# A helical minibinder at the surface of ribonuclease VapC

The starting design is a 90-residue minibinder that lays its first helix across its target, the ribonuclease VapC from Brevundimonas.

Target sequence: MIVIDASIMLAWLLPDEDSEAAEPVIVLARTAGAVAPAVFPLEVANAMRTNILRRRIDNAYRDKAISQFERVGVARDLEAFEPEVLAETIRLSDLHGLTIYDAAYLELARRIDCPIGSFDTDLRKAAQAENVPVYPQ

Starting design: SPSEEKAEKWEKFNELMEDVIKEGAKLAAAKGEGEKAERREELRPAVFRILGVIMSDFASMSDEEKDQAVDKQINDHVVLVPYGQRALAQ

Every structure and binding outcome described here is computed, not measured in the laboratory.

On the binder's first helix, Lys6 hydrogen-bonds to the target's backbone, and Lys9 forms a salt bridge with target Glu23. Binder Trp10, Phe13, Asn14 and Met17 follow along the same face. The second helix rests on target Val27, while the third reaches target Thr31. Each variant mutates the best design so far and is compared with it.

## The first helix

When Asn14 to Lys is introduced, predicted binding is greatly weakened. The asparagine hydrogen-bonds to target Arg30 and Gln68 and lies against target Arg71. The variant has no reliable pose to inspect, but lysine gives up an amide that both donates and accepts hydrogen bonds, and probably brings positive charge near the arginines.

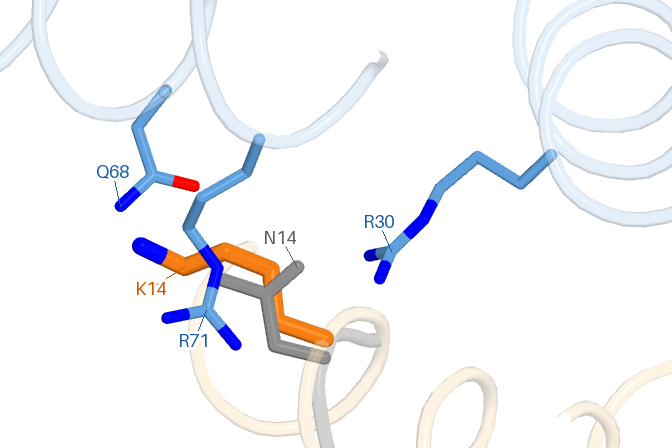
Asn14 to Lys is overlaid on the earlier pose near target Arg30, Gln68 and Arg71, with the old side chain gray, the new one orange and target residues blue. Dashes in these pictures mark polar contacts in a single prediction; some don't hold up in repeat predictions, and the text doesn't count them.

Met17 to Ile, together with Val79 to Tyr on the third helix, leaves the binder about equally potent in the prediction. Isoleucine covers target Val27 and Arg30 as methionine does, suggesting that either nonpolar shape serves. Val79 only grazes target Thr31 and Ala32, and tyrosine finds no lasting partner.

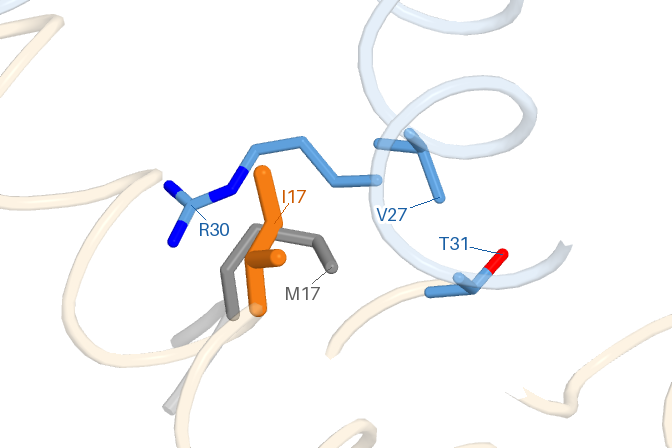
Met17 to Ile is shown with target Val27, Arg30 and Thr31.

For Ile21 to Tyr, the computed verdict is a loss. Isoleucine hardly reaches target Arg30, whereas tyrosine presses against it and hydrogen-bonds to its side chain and backbone. However, binder Met17 loses target Val27, and binder Tyr83 leaves target Met1. The bulky ring may gain its bonds at the expense of the surrounding fit.

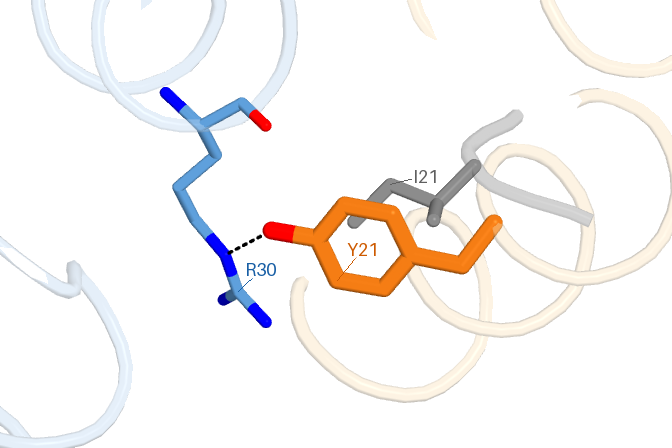
Ile21 to Tyr is shown beside target Arg30.

The Trp10 to Tyr variant is predicted to be a far worse binder, and its placement is uncertain. Tryptophan nestles among target Trp12, Leu13, Tyr61, Lys64, Ala65 and Gln68, and hydrogen-bonds to the backbone of that Trp12. A smaller ring lacking the indole NH probably cannot both fill this pocket and make the bond.

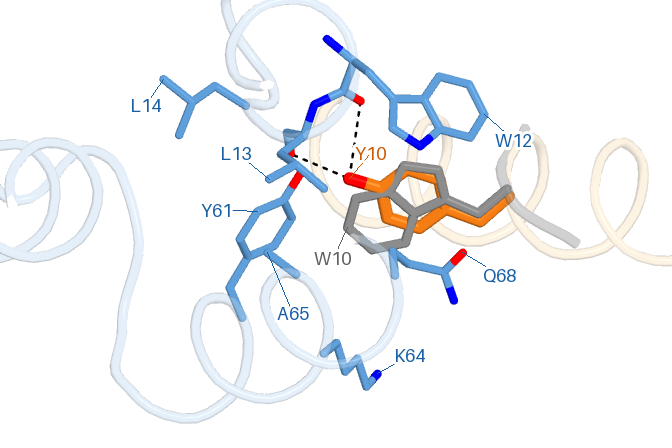
Trp10 to Tyr is shown among target Trp12, Leu13, Tyr61, Lys64, Ala65 and Gln68.

## The C-terminal region

Changing Gln90 to Trp makes the modelled hold neither tighter nor looser. Neither side chain stays in contact with the target, so the added aromatic surface at the chain's end appears to go unused.

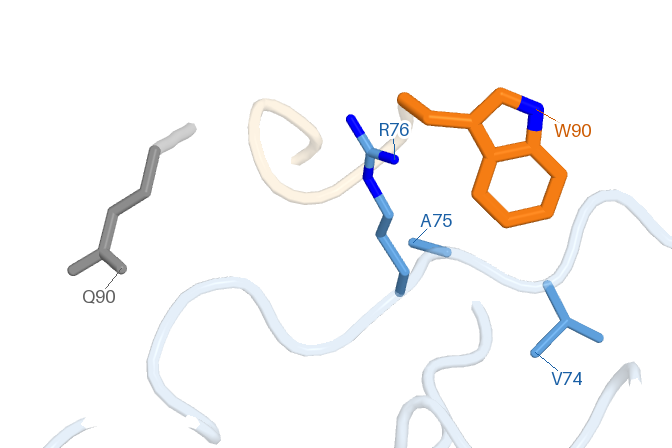
Gln90 to Trp is shown near target Val74, Ala75 and Arg76, with the old binder overlaid on the new pose.

With Val81 to Leu and Tyr83 to His, predicted affinity is maintained. Leucine, at the end of the third helix, brushes target Thr31, where valine has no regular contact. Histidine, in the following loop, gives up the tyrosine's contact with target Met1, which therefore seems dispensable here.

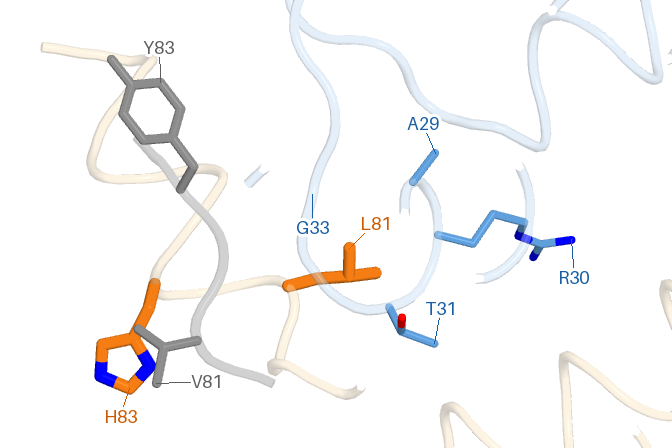
Val81 to Leu and Tyr83 to His are shown near target Ala29, Arg30, Thr31 and Gly33, with the old binder overlaid on the new pose.

## The central face and its edges

When Trp10 to Phe and Met17 to Ala are introduced together, predicted binding is greatly weakened, and no dependable pose emerges. Phenylalanine cannot donate tryptophan's hydrogen bond, and alanine removes most of the side chain covering target Val27 and Arg30. The result agrees with a need for tryptophan, although either mutation could contribute.

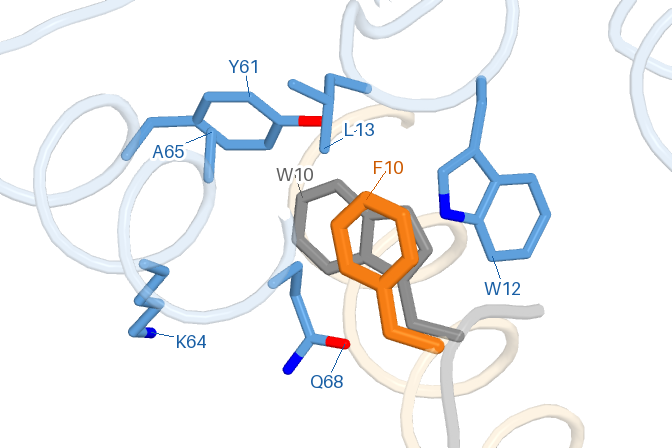
Trp10 to Phe is shown among target Trp12, Leu13, Tyr61, Lys64, Ala65 and Gln68.

Asn14 to Ala, paired with Ser56 to Asp, renders the binder less potent in the prediction, with its position on the target unresolved. Alanine cannot make the amide's bonds to target Arg30 and Gln68. Aspartate may also be repelled by target Glu20, which the loop serine just reaches. The two effects cannot be separated.

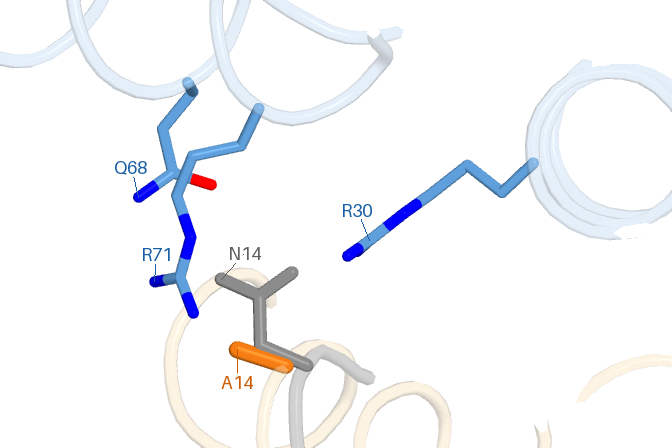
Asn14 to Ala is shown with target Arg30, Gln68 and Arg71.

For Val79 to Ile, the computed verdict is neutral. Valine skims target Thr31 and Ala32, and isoleucine skims only the threonine. As with tyrosine earlier, extra bulk apparently finds nothing to fill.

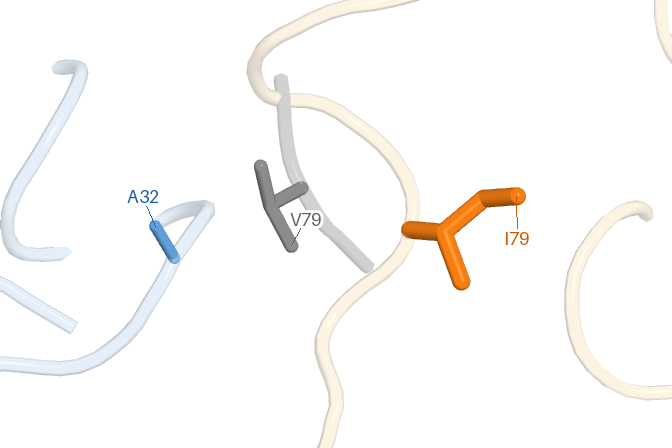
Val79 to Ile is shown near target Ala32.

The variant combining Phe13 to Met and Val20 to Leu is predicted to be a better binder, and both mutations are carried forward. Phenylalanine contacts target Trp12, Ile26 and Val27; methionine keeps the tryptophan and meets target Glu23, while binder Met17 extends to target Trp12 and Ile26. Leucine settles on target Thr31, which valine scarcely reaches. A flexible chain and a longer reach may improve the fit, even though some hydrogen bonds disappear, but neither mutation is tested alone.

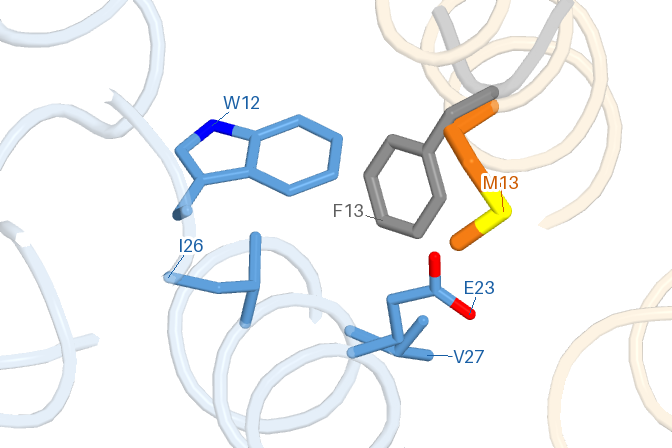
Phe13 to Met is shown with target Trp12, Glu23, Ile26 and Val27.

## The second and third helices and the loop between them

Changing Val53 to Tyr leaves the modelled hold about the same, so valine stays. On the second helix, both side chains make only glancing contact with target Glu23.

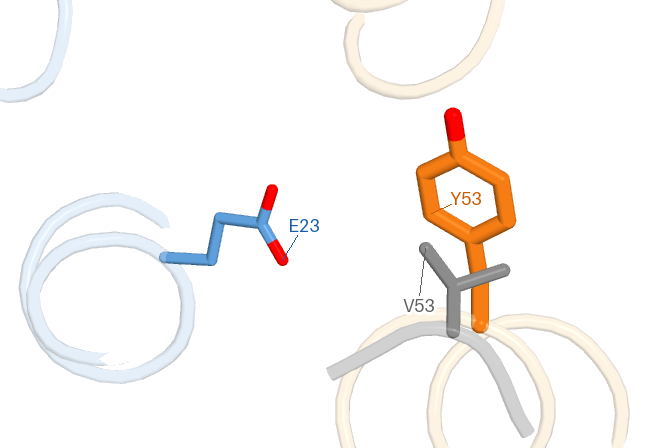
Val53 to Tyr is shown beside target Glu23.

With Val78 to Leu, predicted affinity increases, and the mutation is kept. Valine lightly touches target Leu28, Thr31 and Ala32, yet leucine has no persistent target contact. Instead the pose shifts: binder Ser56 hydrogen-bonds to target Glu20, and binder Glu18 forms a salt bridge with target Arg30, while binder Lys6 loses some contacts. The benefit seems indirect, perhaps arising from how the third helix sits.

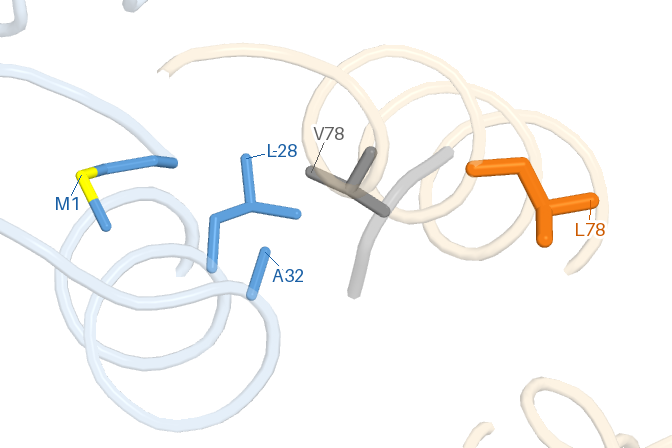
Val78 to Leu is shown with target Met1, Leu28 and Ala32.

When Met55 to Asp is introduced into the loop, predicted binding is weakened. Methionine lies at the fringe of target Glu20, and aspartate makes no stable contact. On the third helix, binder Gln73 loses its hydrogen bond to the backbone of target Pro24. An acid near the glutamate may unsettle the loop, though the contacts do not establish this.

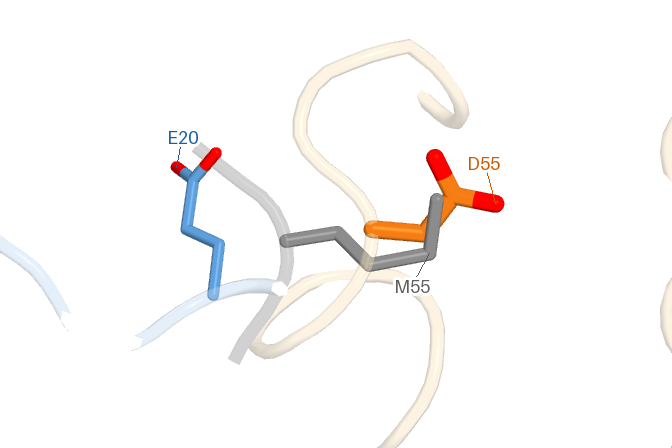
Met55 to Asp is shown near target Glu20.

His77 to Phe renders the binder more potent in the prediction and joins the best design so far. Both rings lie on target Thr31 and Ala32, but only histidine hydrogen-bonds to the threonine. A nonpolar ring probably suits this patch, since it costs less to remove from water. The first helix may contribute too: binder Lys6 regains contacts with target Ala11 and Trp12, and binder Asn14 again bonds to target Arg30, although the Glu18 salt bridge is lost.

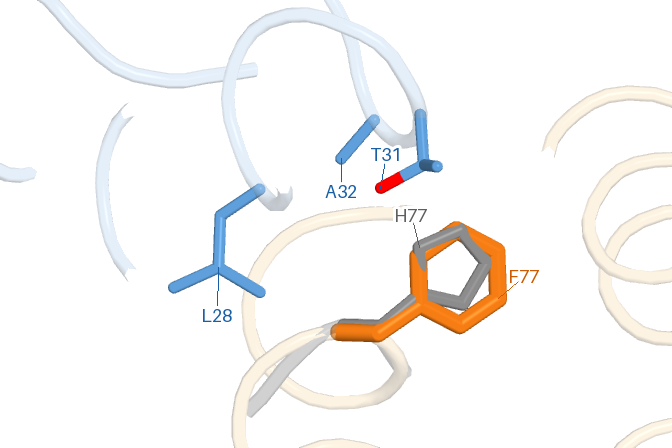
His77 to Phe is shown with target Leu28, Thr31 and Ala32.

For Val81 to Glu, the computed verdict is a large loss. Valine grazes target Met1, and glutamate grazes both that residue and target Ala32. Binder Gln73 stops resting on target Pro24, and binder Leu80 leaves target Tyr135. Leucine's earlier tolerance at this position suggests that charge near a nonpolar surface is the problem, but such light contacts do not explain the size of the effect.

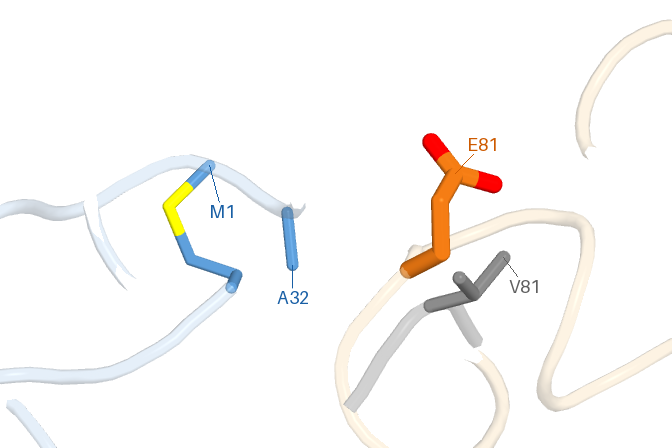
Val81 to Glu is shown with target Met1 and Ala32.

## The outer parts of the interface

The Ala7 to Glu variant is predicted to bind about as well as the best design so far, and is not retained. Alanine has no regular target contact, whereas glutamate lies on target Tyr61 and forms a salt bridge with target Lys64. Such ion pairs often yield little because both partners are already well hydrated.

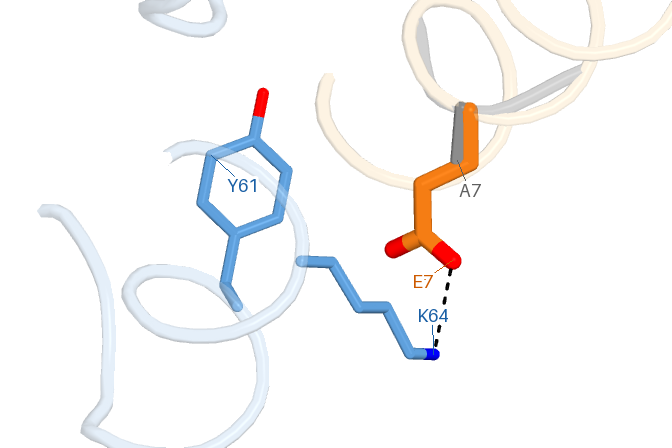
Ala7 to Glu is shown with target Tyr61 and Lys64.

Changing Leu20 to Asp and Leu88 to Phe makes the modelled hold much looser. Aspartate abandons the leucine's contact with target Thr31, and phenylalanine, on the fourth helix, loses a marginal one with target Met1. Replacing well-placed nonpolar surface with charge at binder position 20 is the likelier cause, but the pairing leaves this open.

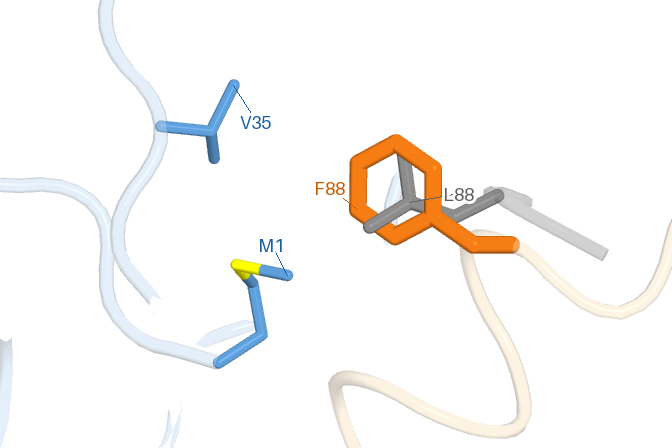
Leu88 to Phe is shown near target Met1 and Val35.

With Ser3 to Lys, predicted affinity is maintained, and serine stays. Lysine keeps the contact with target Tyr61 and also reaches target Pro15. Meanwhile binder Leu80 parts from target Tyr135, so that separation alone is unlikely to explain the earlier losses.

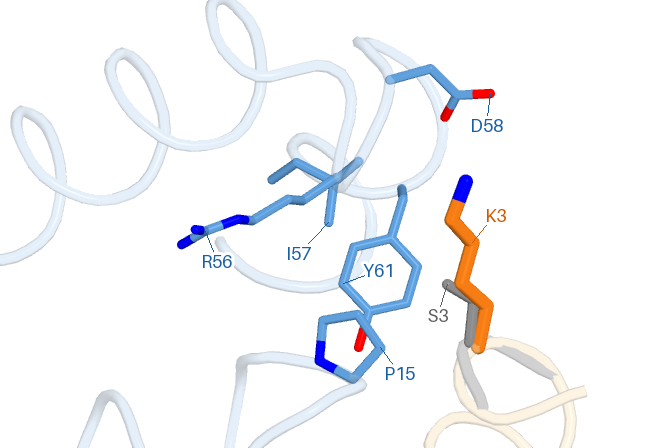
Ser3 to Lys is shown with target Pro15, Arg56, Ile57, Asp58 and Tyr61.

## The complete interface

The best design overall carries Phe13 to Met, Val20 to Leu, His77 to Phe and Val78 to Leu. It is predicted to bind far better than the start, in a confidently modelled pose.

Final design: SPSEEKAEKWEKMNELMEDLIKEGAKLAAAKGEGEKAERREELRPAVFRILGVIMSDFASMSDEEKDQAVDKQINDFLVLVPYGQRALAQ

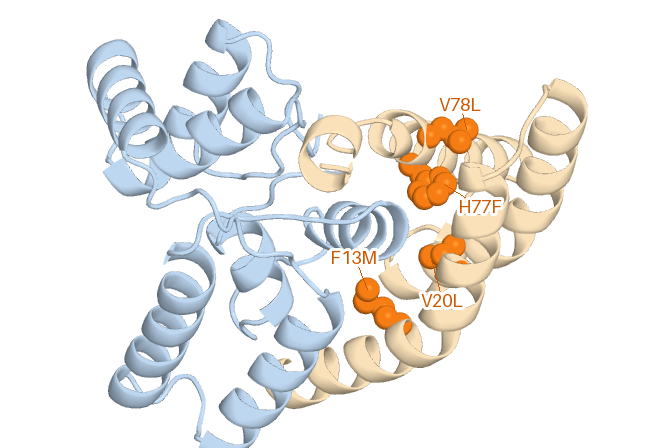
The final complex has the target in pale blue, the binder in pale orange and the side chains that differ from the start as orange spheres.

The predictions favor a first helix anchored by tryptophan at binder position 10, filling the pocket between target Trp12 and Tyr61, and asparagine at 14, bonding to target Arg30 and Gln68. Binder Lys6 and Lys9 add polar contacts, although neither is varied. Nonpolar side chains complete this face: methionine or isoleucine at 17, and methionine at 13 together with leucine at 20.

On the binder's third helix, the predictions favor phenylalanine at 77 over target Thr31 and Ala32, and leucine at 78, apparently for its effect on the pose. In that pose, binder Leu80 lies among target Ile2, Leu28, Ala32, Pro115 and Tyr135.

They disfavor smaller rings at binder position 10, loss of the amide at 14, tyrosine at 21, and acids at 55 and 81, and probably at 20. Extra bulk or charge at peripheral positions 3, 7, 53, 79 and 90 brings no predicted benefit, even when it creates a new contact.